# Designing a minibinder against a DUF5082 protein

## The starting design

The target is a DUF5082 domain-containing protein from Lysinibacillus, and the binder is a three-helix minibinder of 73 residues.

Target sequence: MGEQKYSEHYSQLWDISNTLIEMEIALKKATYIQQEVFSEYFGKLNIRNDKETQQYVIWDYDRYDVFSQIVVDNLNVISNKLAELDQMVSVSMDAAKKEGKHFD

Starting binder: DDDDDKIFKEAIEKIKNAKNEPDLIGALLGLLAVLADRVIKFFKDNEDPSDADEKVEKKFDKLKEKLAKALSN

In silico complex, binder last:
Amino acid sequence: MGEQKYSEHYSQLWDISNTLIEMEIALKKATYIQQEVFSEYFGKLNIRNDKETQQYVIWDYDRYDVFSQIVVDNLNVISNKLAELDQMVSVSMDAAKKEGKHFD
Amino acid sequence: DDDDDKIFKEAIEKIKNAKNEPDLIGALLGLLAVLADRVIKFFKDNEDPSDADEKVEKKFDKLKEKLAKALSN
């Protein structure tokens, strides 16, 4: 119950933690979808001498285009949060210097 | 793999259980290192050789250096 120990620097480090967790989630999403594209579209379909499979590849092309866009979207989340992290870490380091010790 | 999920869960538990700033910064360095390795691996496994993975790797190295400096204060 007595967990009211708070500092501005500690709160900033916690925000960095949450951002890292969001980046990991985006990476899992991108990885899962990319693996589905390789296993279900390219690795599963046999287009040689099978016109029905060839037409399925054409029919499903737009869906895998959307899958590729979702992968790119999640990579953009990672890139954007990486830029945010650089700023957040710099702010946390500046706060630590002001609080952090005449001992250094 | 399942080991990767365990490593992330353990890093998060270290963050939740940190009782002071050095422990929290140390836990953040651990989480950052695992995340960086996995992001770089994703680019290597799923993208042709381009400078994108090198630029991402450099940004993660910069963050690691900044957090390590915070520990040495």

All structures and outcomes here are a structural model's predictions, plausible but untested by experiment.

The binder lies along a largely hydrophobic, helical face of the target. Its second helix runs from Glu21, hydrogen-bonded to target His9, through a row of leucines to Phe42, near target Leu27 and Leu75. The first helix touches target Trp14, Ile21 and Glu24, while the third covers target Leu82 through Met93.

Each mutant is built from, and compared with, the best design so far, called the reference. Changes always refer to binder residues.

## Glu21Gln, Leu32Val and Arg38Lys

This mutant's affinity probably sinks below that of the reference. All three changes lie in the second helix, where Glu21 bonds to target His9, Leu32 grazes target Leu20 and Arg38 rests on target Leu27. Removing a charge and shortening two side chains could each matter, but the mutant has no reliable placement from which to judge.

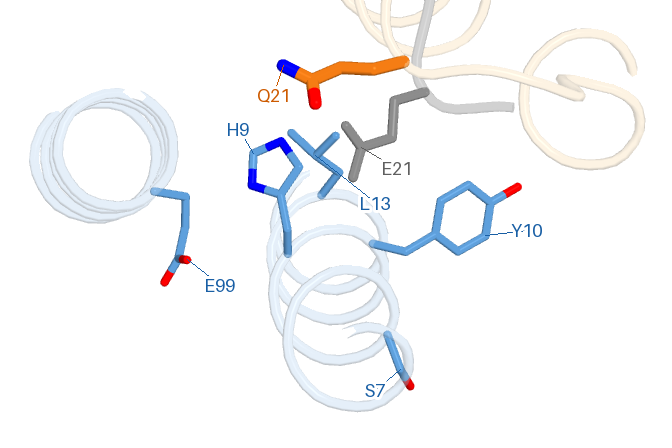
Glu21Gln near target His9, Tyr10 and Leu13, with the old side chain gray, the new one orange and target residues blue. Here and below, any dashes link polar atoms that lie close in one sampled model; the description keeps to bonds found in a majority of the models.

## Asn46Gln and Phe60Thr

For this pair, predicted affinity falls. In the reference, Asn46 touches target Gln34, and Phe60 reaches from the third helix to target Met23 and Leu82. The new arrangement is uncertain, though a small, polar threonine seems a poor substitute for a ring between two hydrophobic residues.

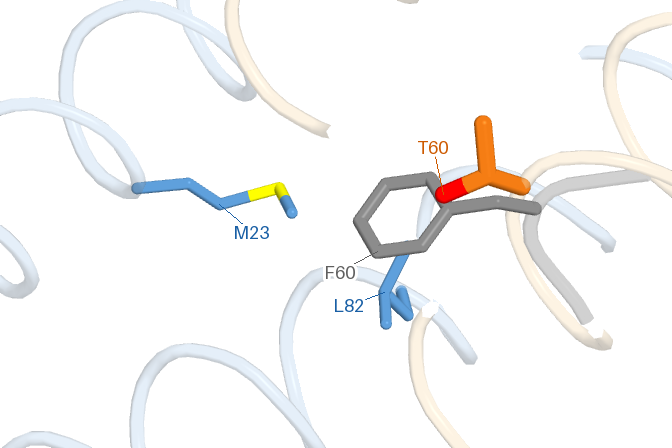
Phe60Thr beside target Met23 and Leu82.

## Phe8Leu, Leu31Phe and Phe42Tyr

Together these changes hurt modelled binding. Originally Phe8 lies against target Glu24, Leu31 against target Leu20, and Phe42 among target Leu27, Ala30, Thr31, Gln34, Val71 and Leu75. The added ring or hydroxyl may crowd the interface, but without a trustworthy pose no single change can be blamed.

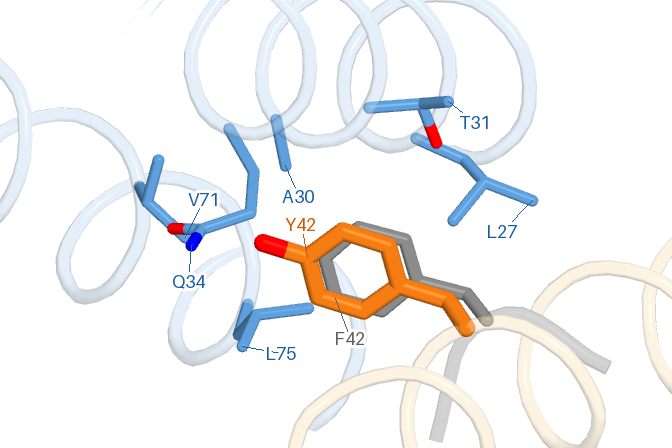
Phe42Tyr among target Leu27, Ala30, Thr31, Gln34, Val71 and Leu75.

## Phe8Arg

On this prediction, Phe8Arg would make binding weaker. Arginine might seem a natural partner for target Glu24, yet the model no longer docks the binder convincingly. The ring on the first helix presumably supplies packing that a flexible, charged chain cannot replace.

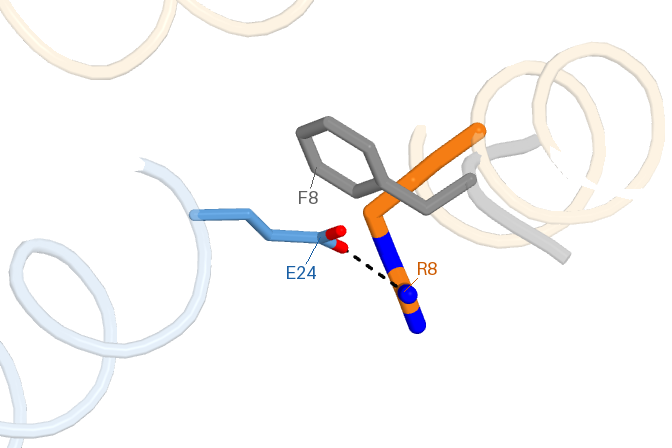
Phe8Arg next to target Glu24.

## Ile15Val

The Ile15Val mutant is predicted to be a stronger binder, and it becomes the reference. Isoleucine on the first helix contacts target Trp14 and Ser17; valine, one carbon smaller, keeps only Trp14. Trimming may let the helix settle more comfortably, although the contacts alone do not explain the gain.

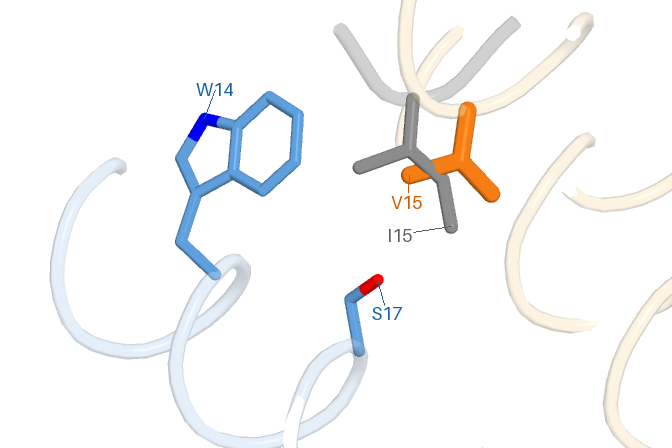
Ile15Val beside target Trp14 and Ser17.

## Asn46Ser and Val56Ile

Computed binding is improved, so both changes are carried forward. Serine retreats to a light touch on target Gln34, while isoleucine on the third helix packs against target Leu82, which valine hardly reached. Elsewhere, binder Glu21 gains a backbone hydrogen bond with target Tyr10, and binder Arg38 meets target Glu24. Fuller coverage of Leu82 is a plausible cause, but neither change is tested alone.

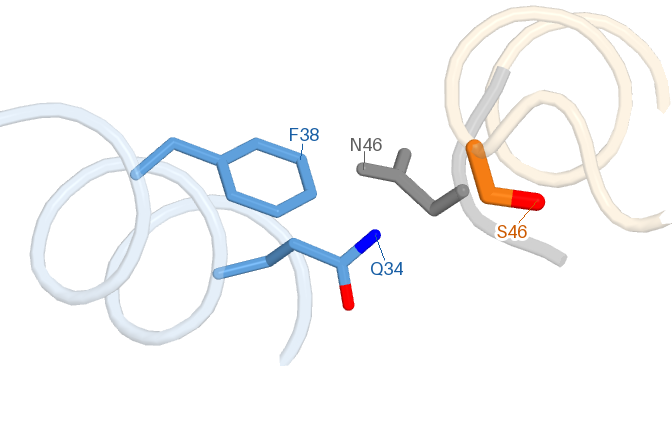
Asn46Ser near target Gln34 and Phe38.

## Leu28Phe and Ser46Thr

Affinity probably drops far below the reference. Leu28, in the second helix, normally nestles among target Leu13, Ile16 and Ser17, whereas Ser46 only brushes target Gln34. No dependable complex emerges. An oversized ring at position 28 is the likelier culprit, though threonine may contribute.

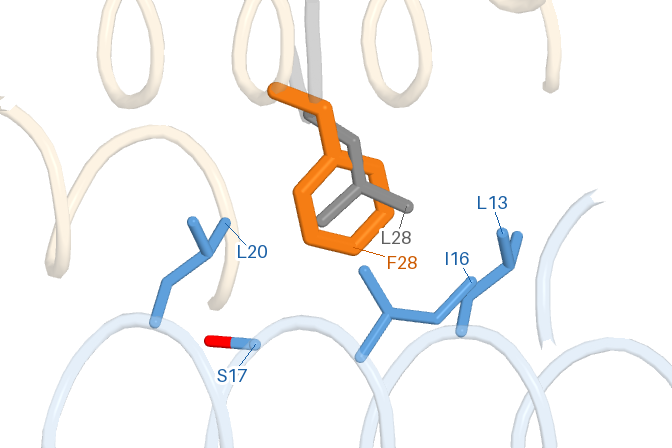
Leu28Phe among target Leu13, Ile16, Ser17 and Leu20.

## Asp48Gly and Lys59Arg

Predicted affinity rises, making this the new reference. Position 48 is in a loop, with no lasting target contact before or after. Arginine at 59 preserves lysine's packing on target Leu82 and adds hydrogen bonds to target Ser79, including its backbone. Binder Leu32 now packs on target Leu20 and binder Ser46 bonds to target Gln34, while binder Leu67 loosens from target Val89. Arginine's longer reach and extra donors offer an explanation, but glycine could also ease the loop.

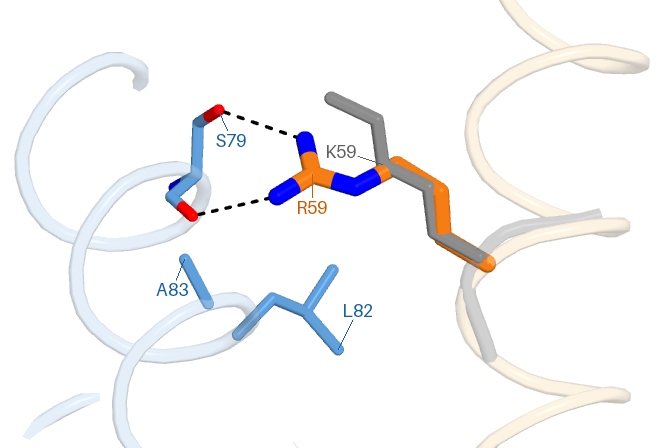
Lys59Arg beside target Ser79, Leu82 and Ala83.

## Ile25Thr

This change neither helps nor hurts modelled binding appreciably, and the reference stands. Isoleucine in the second helix packs on target Leu13, which threonine scarcely touches. That contact appears dispensable, perhaps because neighboring binder leucines also cover Leu13.

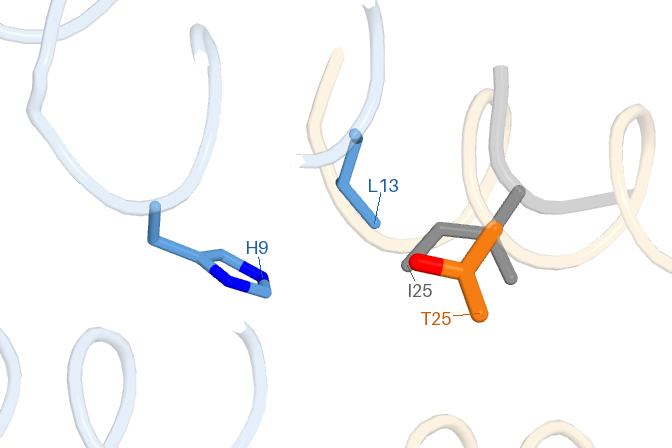
Ile25Thr near target His9 and Leu13.

## Ile12Met, Leu63Gly and Lys69Arg

These changes would make binding much weaker, according to the model, and leave the pose unresolved. In the reference, Ile12 contacts target Ile21, Leu63 covers target Leu85 and Val89, and Lys69 skims target Met93. Glycine is the chief suspect, since it removes a hydrophobic side chain and tends to destabilize helices.

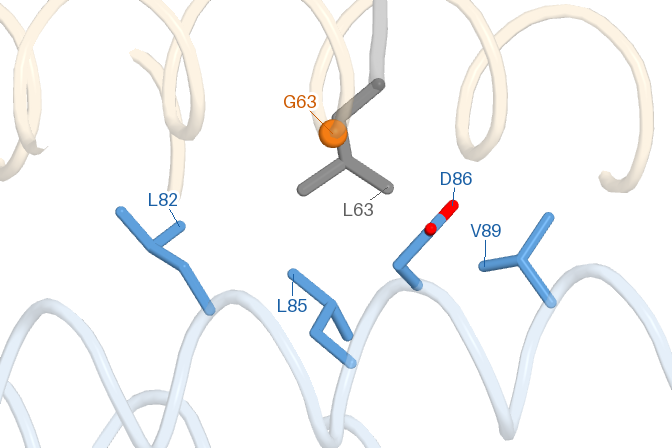
Leu63Gly facing target Leu82, Leu85, Asp86 and Val89.

## Glu21Ile and Ala52Gln

This mutant is predicted to be a far weaker binder. Binder Glu21 hydrogen-bonds to target His9 and also contacts target Tyr10, Leu13 and Phe103. Isoleucine retains only packing with His9 and Leu13. Position 52, in the third helix, makes no steady contact in either form, which points toward the lost glutamate interactions as the cause.

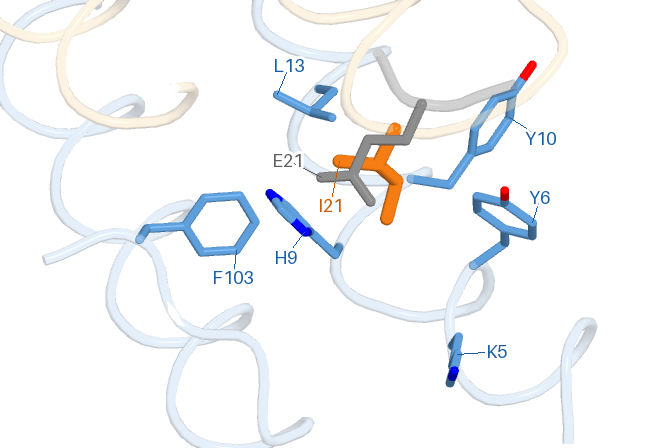
Glu21Ile near target His9, Tyr10, Leu13 and Phe103.

## Leu31Asp, Phe42Glu and Leu67Val

Computed binding is severely impaired, with no credible placement on the target. Acids replace Leu31, against target Leu20, and Phe42, against target Leu27 and Leu75; valine shortens a residue that only just reaches target Val89. Burying charges without partners is costly and probably accounts for much of the loss.

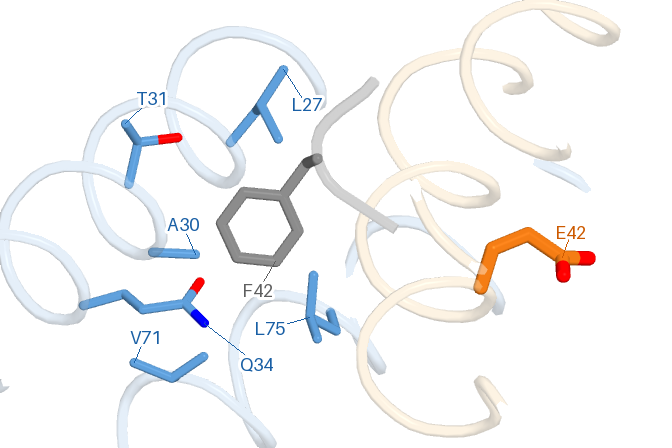
Phe42Glu, overlaid on the earlier design's pose, among target Leu27, Ala30, Thr31, Gln34 and Leu75.

## Leu31Phe and Arg59Tyr

Affinity probably falls well short of the reference. Phenylalanine adds bulk against target Leu20, and tyrosine is unlikely to reproduce arginine's bonds to target Ser79. The new contacts cannot be read with confidence. Both mutants containing Leu31Phe fare poorly, but neither isolates it.

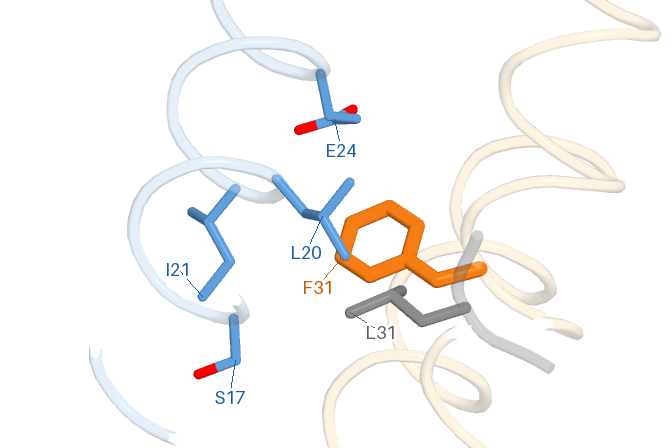
Leu31Phe near target Ser17, Leu20, Ile21 and Glu24.

## Leu32Met and Phe42His

Predicted affinity declines steeply, and the binder's position again becomes uncertain. Methionine replaces a leucine packed on target Leu20. Histidine keeps a ring at 42, but a smaller, more polar one. Tyrosine, glutamate and histidine there all accompany losses, suggesting that the patch around target Leu27 and Leu75 prefers a nonpolar ring, although each comes with other changes.

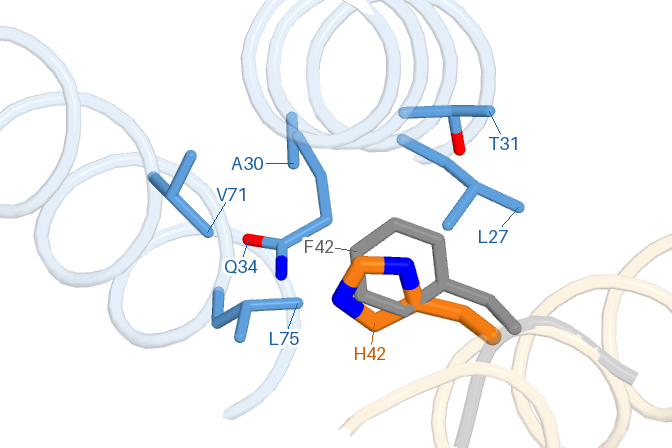
Phe42His among target Leu27, Ala30, Thr31, Gln34 and Leu75.

## Leu32Val, Leu35Tyr and Lys69Gln

This combination greatly hurts modelled binding. Val32 still contacts target Leu20, while Gln69 loses lysine's faint touch on target Met93. Tyr35 keeps leucine's contacts with target Leu20, Met23 and Glu24, adding target Leu27 and a hydrogen bond to the Met23 backbone.

Binder Leu67 regains target Val89, but binder Arg38 loses target Glu24 and binder Val39 loses target Ile78. The tyrosine may wedge its neighbors away: a residue can gain contacts while the whole interface suffers.

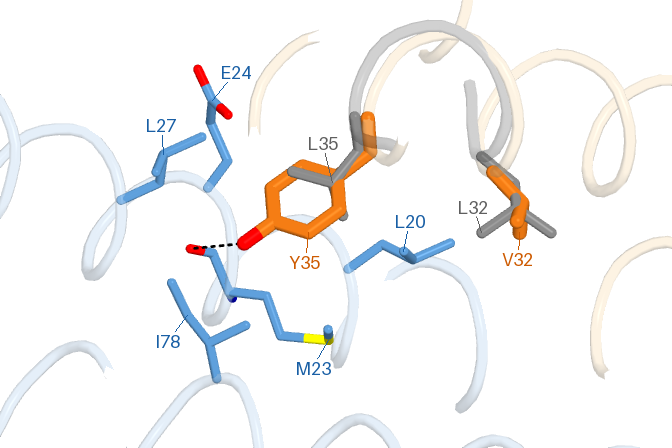
Leu35Tyr and Leu32Val near target Leu20, Met23, Glu24, Leu27 and Ile78.

## Ile12Leu, Lys16Gln and Ala52Gln

On this prediction, binding becomes stronger, and all three changes are kept. Leu12 packs on target Ile21 as isoleucine did, Gln16 newly brushes target Trp14, and Gln52 stays clear of the target. Binder Arg38 loses its packing on target Glu24. These small shifts leave the gain unexplained. However, Ala52Gln is tolerated here, strengthening the case against Glu21Ile earlier.

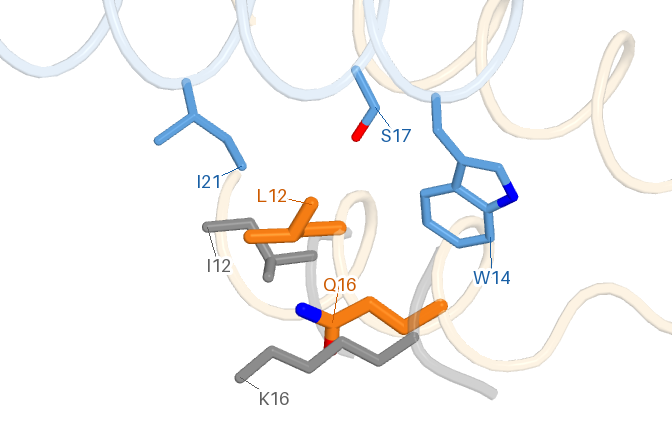
Ile12Leu and Lys16Gln near target Trp14, Ser17 and Ile21.

## The final design

That mutant is the best overall, with a confidently modelled interface and predicted binding far better than at the start. It carries Ile12Leu, Ile15Val, Lys16Gln, Asn46Ser, Asp48Gly, Ala52Gln, Val56Ile and Lys59Arg.

Final binder: DDDDDKIFKEALEKVQNAKNEPDLIGALLGLLAVLADRVIKFFKDSEGPSDQDEKIEKRFDKLKEKLAKALSN

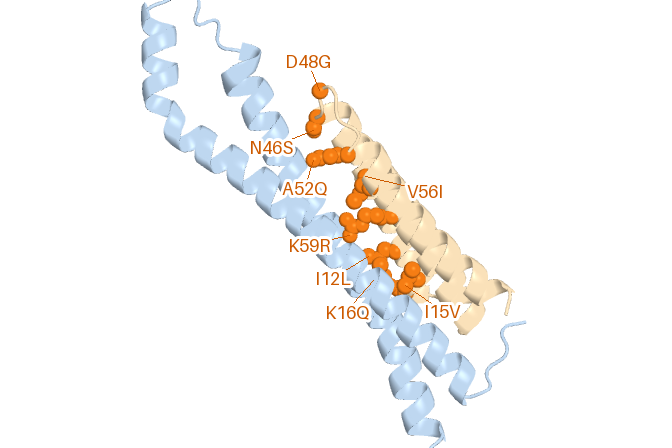
The final complex, with the target pale blue, the binder pale orange and changed side chains as orange spheres.

## What this target wants

The predictions favor a hydrophobic center of closely matched shapes. Binder leucines at 24, 28, 31, 32 and 35 cover the stretch from target Tyr10 to Glu24, and Phe42 fills the patch around target Leu27 and Leu75. Binder Ile56, Phe60 and Leu63 cover target Leu82, Leu85 and Val89. On the first helix, the favored design has phenylalanine at 8, leucine at 12 and the smaller valine at 15.

Polar partners border this center: binder Glu21 for target His9, Ser46 for target Gln34 and Arg59 for target Ser79, with salt bridges from binder Asp5, Arg38 and Lys66 to target Lys28, Glu24 and Asp86, respectively.

The predictions argue against arginine at binder position 8. More tentatively, because the changes come in groups, they disfavor aromatic bulk at 28, 31 and 35, polar replacements at 31, 42 and 60, glycine at 63, and giving up Glu21 or Arg59.